Biochemist: What surface of the target, a tyrosine recombinase from Enterobacteriaceae, does this antibody Fv cover?

Structural biologist: Several helices and a short loop, mixing hydrophobic and charged side chains. All structures and outcomes here are computed, with no experimental check.

Biochemist: The target sequence is MNRLLDIDINDPLAVRDRAMLEVMYGAGLRLSELVGLDIKHLDLESGEVWVMGKGSKERRLPIGRNAVAWIEHWLDLRDLFGSEDDALFLSKLGKRISARNVQKRFCRMGHQTRAE

The starting Fv is VH: EVQLVESGAEVKKPGASVKVSCKASGYTNENPPMHWVRQAPGQRLEWMGWIFVYYPWIKYSQKFQDRVTITRDTSASTAYMELSSLRSEDTAIYYCARIELTIKGAATLDSLKLKFYWGQGTLVTVSS VL: QSALTQPASVSGSPGQSITISCTGTSSDVGRSHYVSWFQQHPGKAPKLMLYDVSKRPSGVSSRFSGSKSGNTASLTISGLQAEDEADYYCSSRAFGGLGVFGGGTKLTVL

Co-folded model of the target and the binder:
Amino acid sequence: MNRLLDIDINDPLAVRDRAMLEVMYGAGLRLSELVGLDIKHLDLESGEVWVMGKGSKERRLPIGRNAVAWIEHWLDLRDLFGSEDDALFLSKLGKRISARNVQKRFCRMGHQTRAE
Amino acid sequence: EVQLVESGAEVKKPGASVKVSCKASGYTNENPPMHWVRQAPGQRLEWMGWIFVYYPWIKYSQKFQDRVTITRDTSASTAYMELSSLRSEDTAIYYCARIELTIKGAATLDSLKLKFYWGQGTLVTVSS
Amino acid sequence: QSALTQPASVSGSPGQSITISCTGTSSDVGRSHYVSWFQQHPGKAPKLMLYDVSKRPSGVSSRFSGSKSGNTASLTISGLQAEDEADYYCSSRAFGGLGVFGGGTKLTVL
């Protein structure tokens, strides 16, 4: 079952959540690594993201073409916030999204899908 | 399909306020923001601000932020733009606009399409 | 809010091609994939002709094309027709390109 089919493309936070899912699953990121991503950690031309791994070592991880497309769409909507924060993924207040908020968002999406 | 119908033309004196309404009919989605744009005679289009439905997000152009208030009434599917302390240079046609996205299927953005709707425009004339 | 720079007017004969430029900065046209072009006939609301630099909405003729290089976007109209005589505005930033407008270009078809 693909829960992502139920998002409203006109909702900027739904687009953000889809981009987060695509990156996390596509690159196998931990939640802490996902929320720690900055815009500079993207190489969308190469289809890669880099993260600070265990022991403070960088890892460059491939992300799929679909993840790149969703990140690009999110980046366009991210400009609506006018945020000067370096974080790739922002809360609705324009600051780095917390791991707790991401966890709650993903749980609500899963619960809503299963509760049909 | 969505249509945007604005309130009728208004004549105002300097120092007054005007409140223009924009009603959406033929709803498909309330999430897209409503934009307000104006055009003075012979001048370029000027963006004034936007308002969302489901989030407390309102953004104003820096030029207008001290005089413009954008609100909405969700039960009537209507957005409002109020401009205060009117001056003669505020004589213009005021438009509401909506940008909607549609997508076929869930997996890819290749099928994403943009639909753009304008209101018919509201002439506001400021004269003494 | 700085305006995008467009020529005040351009002209062409029926059947010719013309190009209207739209020059901004690295913070708008140079940064954003969202560049839009609007056609406006007298007394009417603007009509979207191009979005995302070069995409045409349904119902817009393939005679209208767009491109971008650096801080400059271009609208090209091929096979000019009398009905193309109008004002043309570029816009950039924000999804759909509504945040910063050009000053407009009057196209005259001779």

Numbering runs sequentially along each chain, and binder residues are marked heavy or light. The first trial makes heavy N29→R and N31→D. True or false: predicted binding is weaker than for our reference, the starting design.

Structural biologist: True. Both asparagines hydrogen-bond to target D8, whereas the variant cannot be placed reliably. An aspartate beside D8 may be repelled.

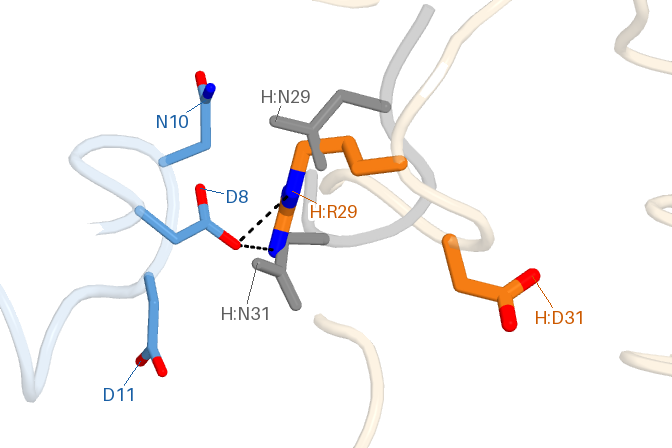
Heavy N29→R and N31→D near target D8, N10 and D11, with old side chains gray, new ones orange and target residues blue. Only one of the repeated predictions is pictured each time, with dashes for its possible hydrogen bonds; the text follows the consensus of the predictions, so the two can differ.

Biochemist: Would heavy P32→V with T108→V mature affinity?

Structural biologist: No, predicted affinity erodes. Valine keeps proline's contact with target N10, but heavy N31 loses its own, and heavy 108 stops grazing target N66. Proline may help shape CDR-H1.

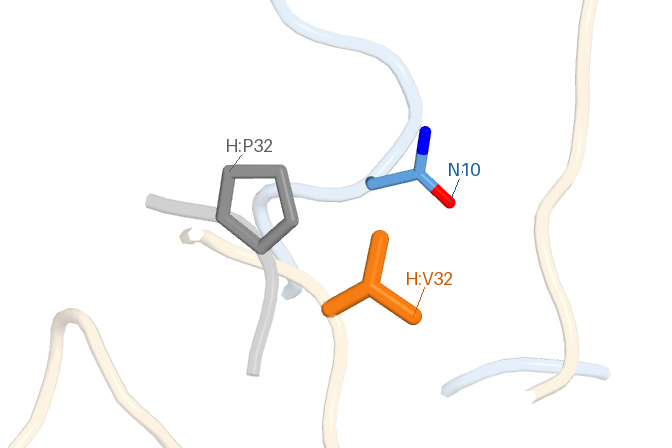
Heavy P32→V beside target N10.

Biochemist: After heavy K59→Y, G105→H and L109→I, is binding more or less avid?

Structural biologist: Much less, the predictions suggest. Heavy L109 rests against target A69, W70 and H73, while the other two only skim the surface. The variant has no dependable placement, so the cause is unclear.

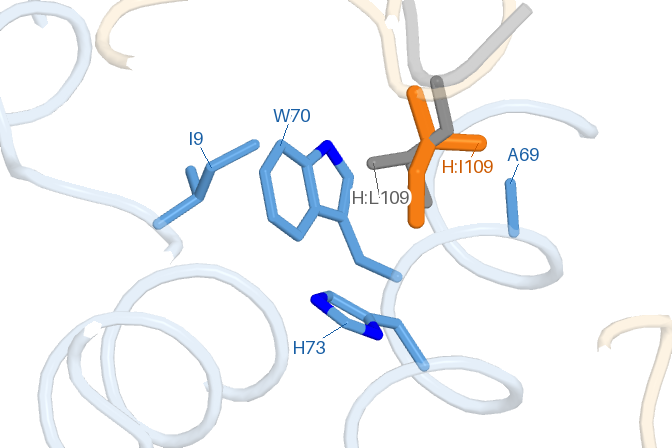
Heavy L109→I with target I9, A69, W70 and H73.

Biochemist: Does binding rise after heavy Y55→F and light F95→I?

Structural biologist: No, predicted binding falls sharply, and no reliable complex emerges. Phenylalanine lacks the hydroxyl that presumably bonds heavy Y55 to target D11, and isoleucine replaces the ring lying against target L77. Either could matter.

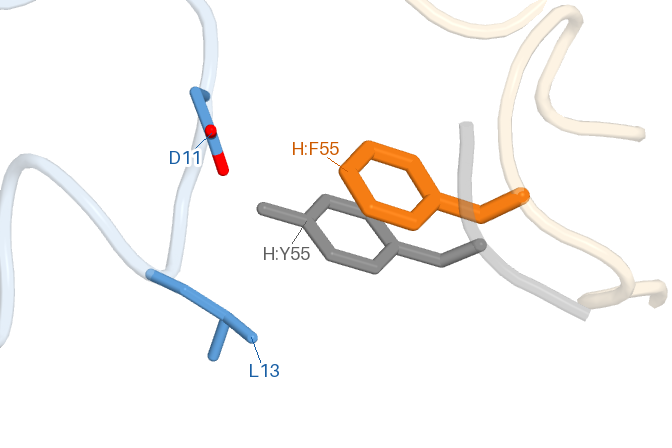
Heavy Y55→F near target D11 and L13, overlaid on the earlier pose.

Biochemist: True or false: heavy W57→I with light Y34→S binds less tightly than the reference.

Structural biologist: False; predicted binding is roughly equal. Isoleucine trades tryptophan's contacts with target P12, L13 and K92 for L80, keeping F81. Serine hydrogen-bonds to target D76, which tyrosine leans on. Heavy Y54 takes over target D8 from heavy N29 and N31, so gains may offset losses.

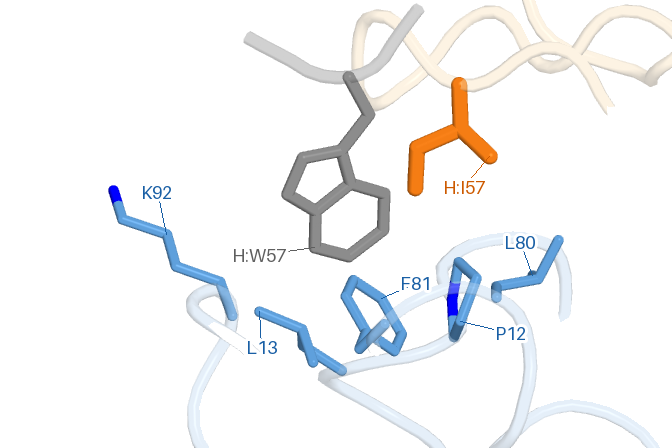
Heavy W57→I among target P12, L13, L80, F81 and K92.

Biochemist: Are heavy A107→N and light G97→I affinity-maturing?

Structural biologist: Yes, in the predictions, and this becomes the reference. Heavy 107, in CDR-H3, keeps its backbone hydrogen bond to target N66 and adds one to R18. Light 97 makes no lasting contact either way. A better-seated loop is plausible, though neither change is tested alone.

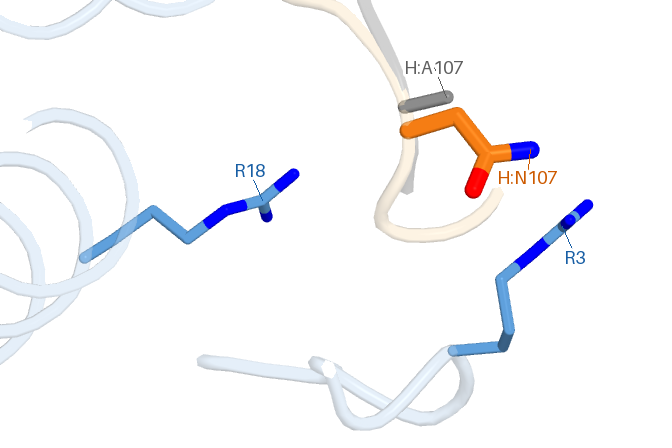
Heavy A107→N near target R3 and R18.

Biochemist: More or less avid after heavy L101→E, light S27→D and light F95→L?

Structural biologist: Apparently neither; modelled binding looks unchanged. Heavy 101 still touches target I9 and bonds to N10 through its backbone, which may explain the tolerance. Light 95 shifts from target L77 to H73, light 27 stays clear, and heavy W57 loses target L13 and K92.

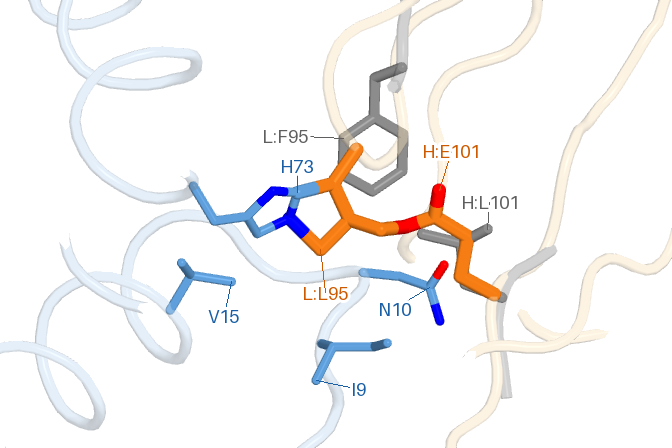
Light F95→L and heavy L101→E with target I9, N10, V15 and H73, the old binder overlaid on the new pose.

Biochemist: Does binding rise with heavy Y55→N and L101→I?

Structural biologist: No, it is predicted to fall. Isoleucine preserves leucine's contacts, but asparagine loses target D11 and L13, merely brushing K92. It is probably too short, although heavy Y54 picks up D11.

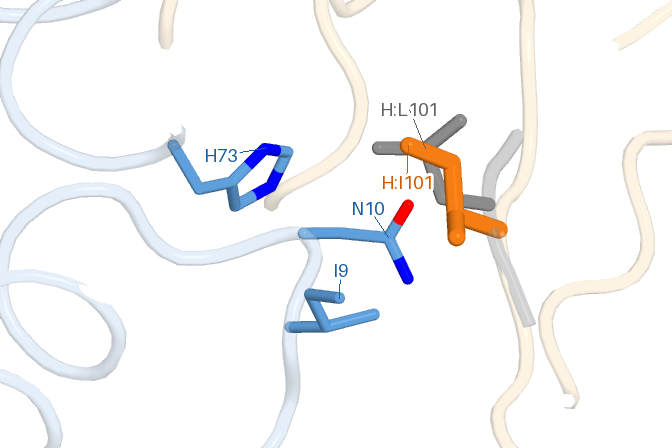
Heavy L101→I with target I9, N10 and H73.

Biochemist: True or false: heavy A106→G with T108→S binds less tightly than the reference.

Structural biologist: False; computed binding is about level. Glycine gives up alanine's contact with target L5 and backbone bond to R18, only grazing D6 and R18. Heavy 107 and 108 both lose target N66. These contacts seem dispensable here.

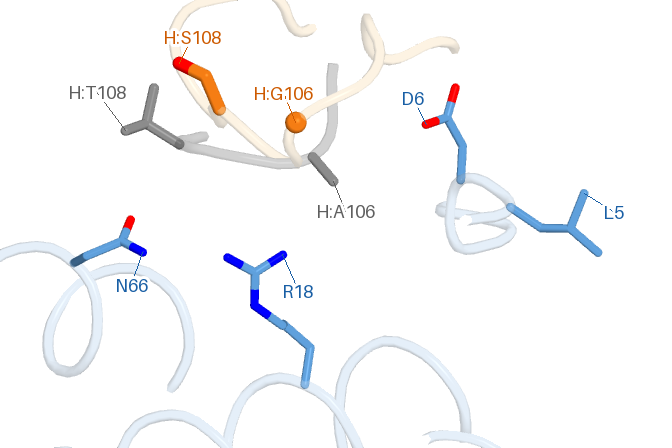
Heavy A106→G and T108→S near target L5, D6, R18 and N66.

Biochemist: Would heavy Y55→T with I103→V mature affinity?

Structural biologist: No, modelled affinity declines. Threonine keeps target L13 but loses D11; valine keeps target I9 but loses W70. Both smaller side chains may lack the necessary reach.

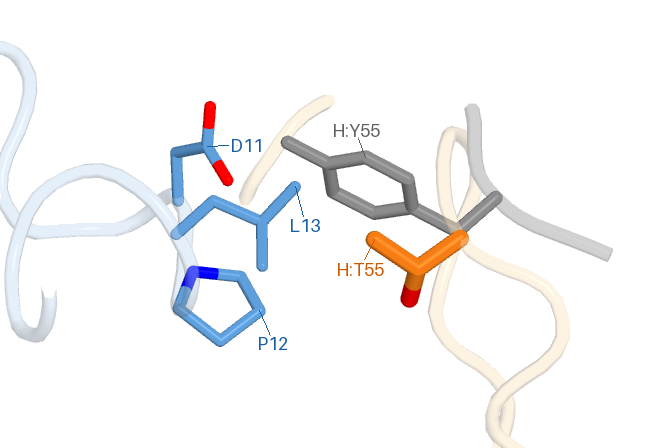
Heavy Y55→T near target D11, P12 and L13.

Biochemist: How does avidity respond to heavy E100→D, light S32→K and light Y34→W?

Structural biologist: Predicted binding holds steady. Lysine forms a salt bridge with target E72, where serine only skims D76. Light 34 moves its hydrogen bond from target H73 to D76. Heavy 100 still grazes target N10, and heavy A106 loses its bond to target R18, perhaps cancelling any gain.

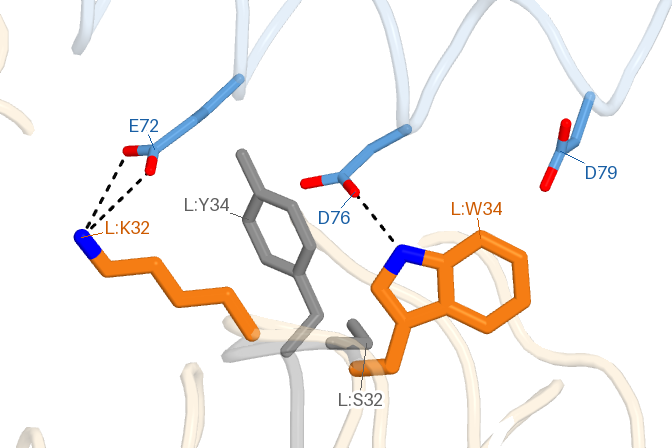
Light Y34→W and S32→K with target E72, D76 and D79, the old binder overlaid on the new pose.

Biochemist: Does binding rise after heavy N107→S, light R31→M and light G96→K?

Structural biologist: No, it drops in the predictions. Serine keeps the bond to target R18 and touches N2, but loses N66. Methionine forfeits arginine's salt bridge with target D79, while lysine newly meets H73. Heavy W57 and A106 also lose hydrogen bonds, so the cost may be shared.

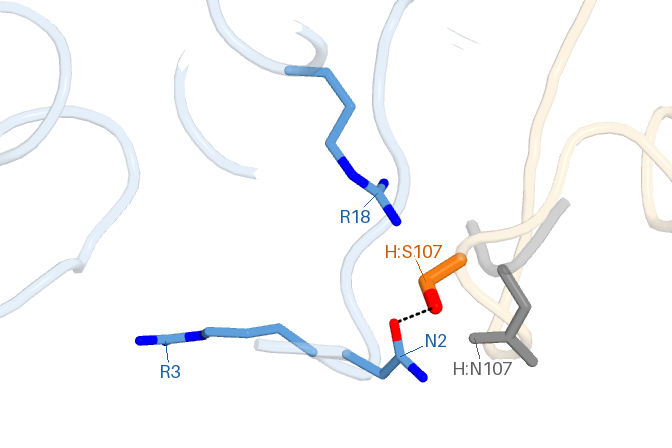
Heavy N107→S near target N2, R3 and R18.

Biochemist: True or false: combining heavy W57→F, heavy A106→G and light S32→R weakens binding.

Structural biologist: False; predicted binding tightens, making this the reference. Phenylalanine settles against target L80 and F81, leaving P12, L13 and K92, and heavy Y55 gains P12. Glycine lets go of the target. Arginine turns a glancing contact with target D76 into a salt bridge, which should suit this acidic helix, though its contribution isn't isolated.

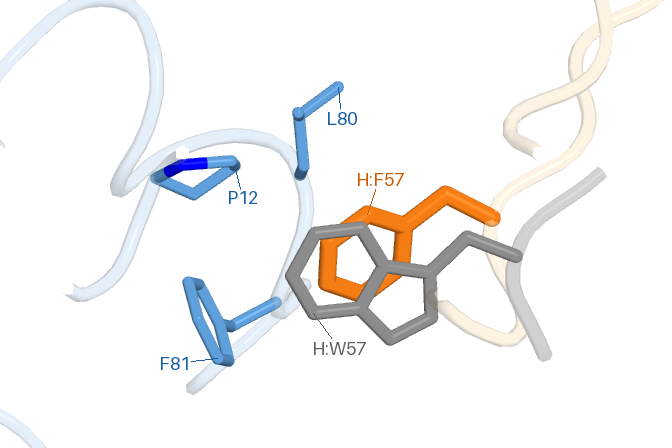
Heavy W57→F with target P12, L80 and F81, the old binder overlaid on the new pose.

Biochemist: Would heavy L109→P, light R31→Y and light G96→L mature affinity?

Structural biologist: Yes, computed affinity improves, and this becomes the reference. Proline keeps leucine's contacts with target A69, W70 and H73, possibly while stiffening CDR-H3. Light 31 gives up only faint contacts, and light 96 now reaches target N10. Light F95 gains a backbone bond to target D76, and heavy Y55 reaches target F81.

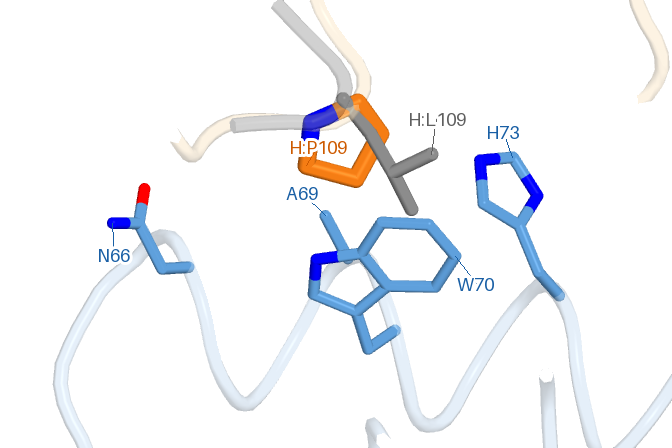
Heavy L109→P with target N66, A69, W70 and H73.

Biochemist: More or less avid after heavy Y55→D and light F95→V?

Structural biologist: Far less, by prediction, with no trustworthy placement. Aspartate puts negative charge where tyrosine bonds to target D11. Valine probably cannot span target V15, H73, D76 and L77 as phenylalanine does.

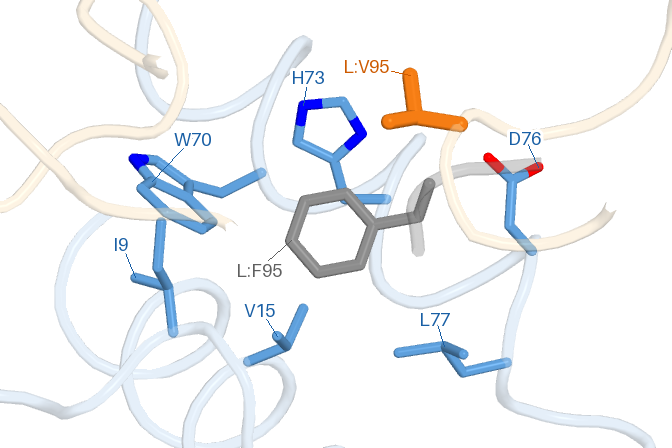
Light F95→V among target I9, V15, W70, H73, D76 and L77, overlaid on the earlier pose.

Biochemist: Does binding rise with heavy N31→S and V53→P?

Structural biologist: No, modelled binding falls. Serine retains asparagine's bond to target D8 and contacts with N10 and D11, while heavy 53 stays off the target. The contacts don't explain the decline.

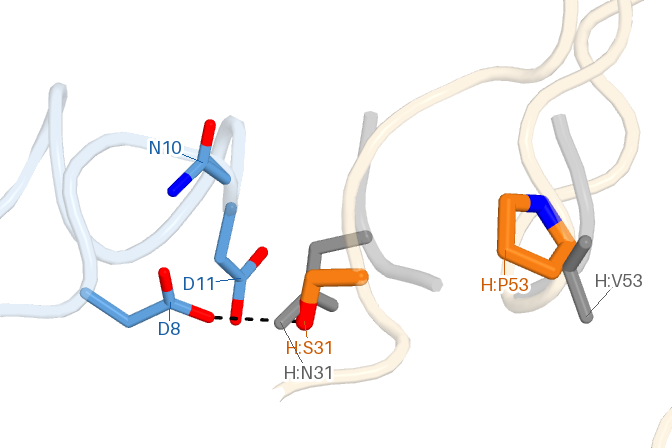
Heavy N31→S and V53→P with target D8, N10 and D11.

Biochemist: Which design is best overall?

Structural biologist: The current reference, predicted to bind far better than the start. It carries heavy W57→F, A106→G, A107→N and L109→P, plus light R31→Y, S32→R, G96→L and G97→I.

Its sequence is VH: EVQLVESGAEVKKPGASVKVSCKASGYTNENPPMHWVRQAPGQRLEWMGWIFVYYPFIKYSQKFQDRVTITRDTSASTAYMELSSLRSEDTAIYYCARIELTIKGGNTPDSLKLKFYWGQGTLVTVSS VL: QSALTQPASVSGSPGQSITISCTGTSSDVGYRHYVSWFQQHPGKAPKLMLYDVSKRPSGVSSRFSGSKSGNTASLTISGLQAEDEADYYCSSRAFLILGVFGGGTKLTVL

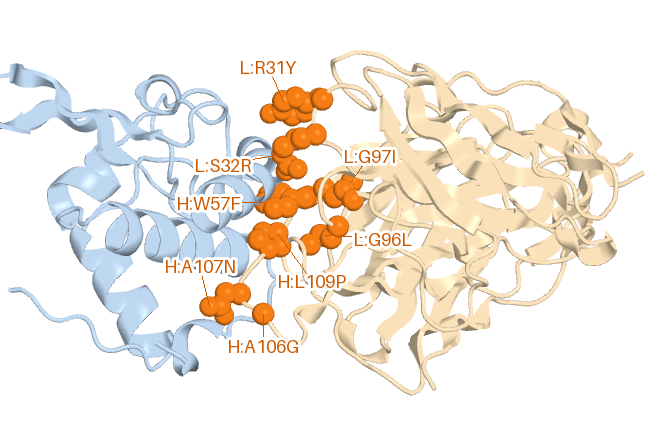
The final complex, target pale blue and binder pale orange, with side chains that differ from the start as orange spheres.

Biochemist: What does this target want from a binder?

Structural biologist: The predictions favor neutral hydrogen-bonding side chains at heavy 29 and 31 for target D8, and tyrosine at heavy 55, linking target D11 to the hydrophobic P12, L13 and F81. They favor nonpolar contacts from heavy F57 to target L80 and F81, heavy I103 to target I9 and W70, heavy P109 to target A69, W70 and H73, and light F95 to target V15 and L77. Backbone bonds from heavy 101 and 107 hold target N10 and R18, and light R32 complements target D76.

Since changes come in groups, individual effects remain inferences. Still, the predictions argue against replacing heavy Y55, adding acidic side chains beside target D8 or D11, or putting valine or isoleucine at light 95.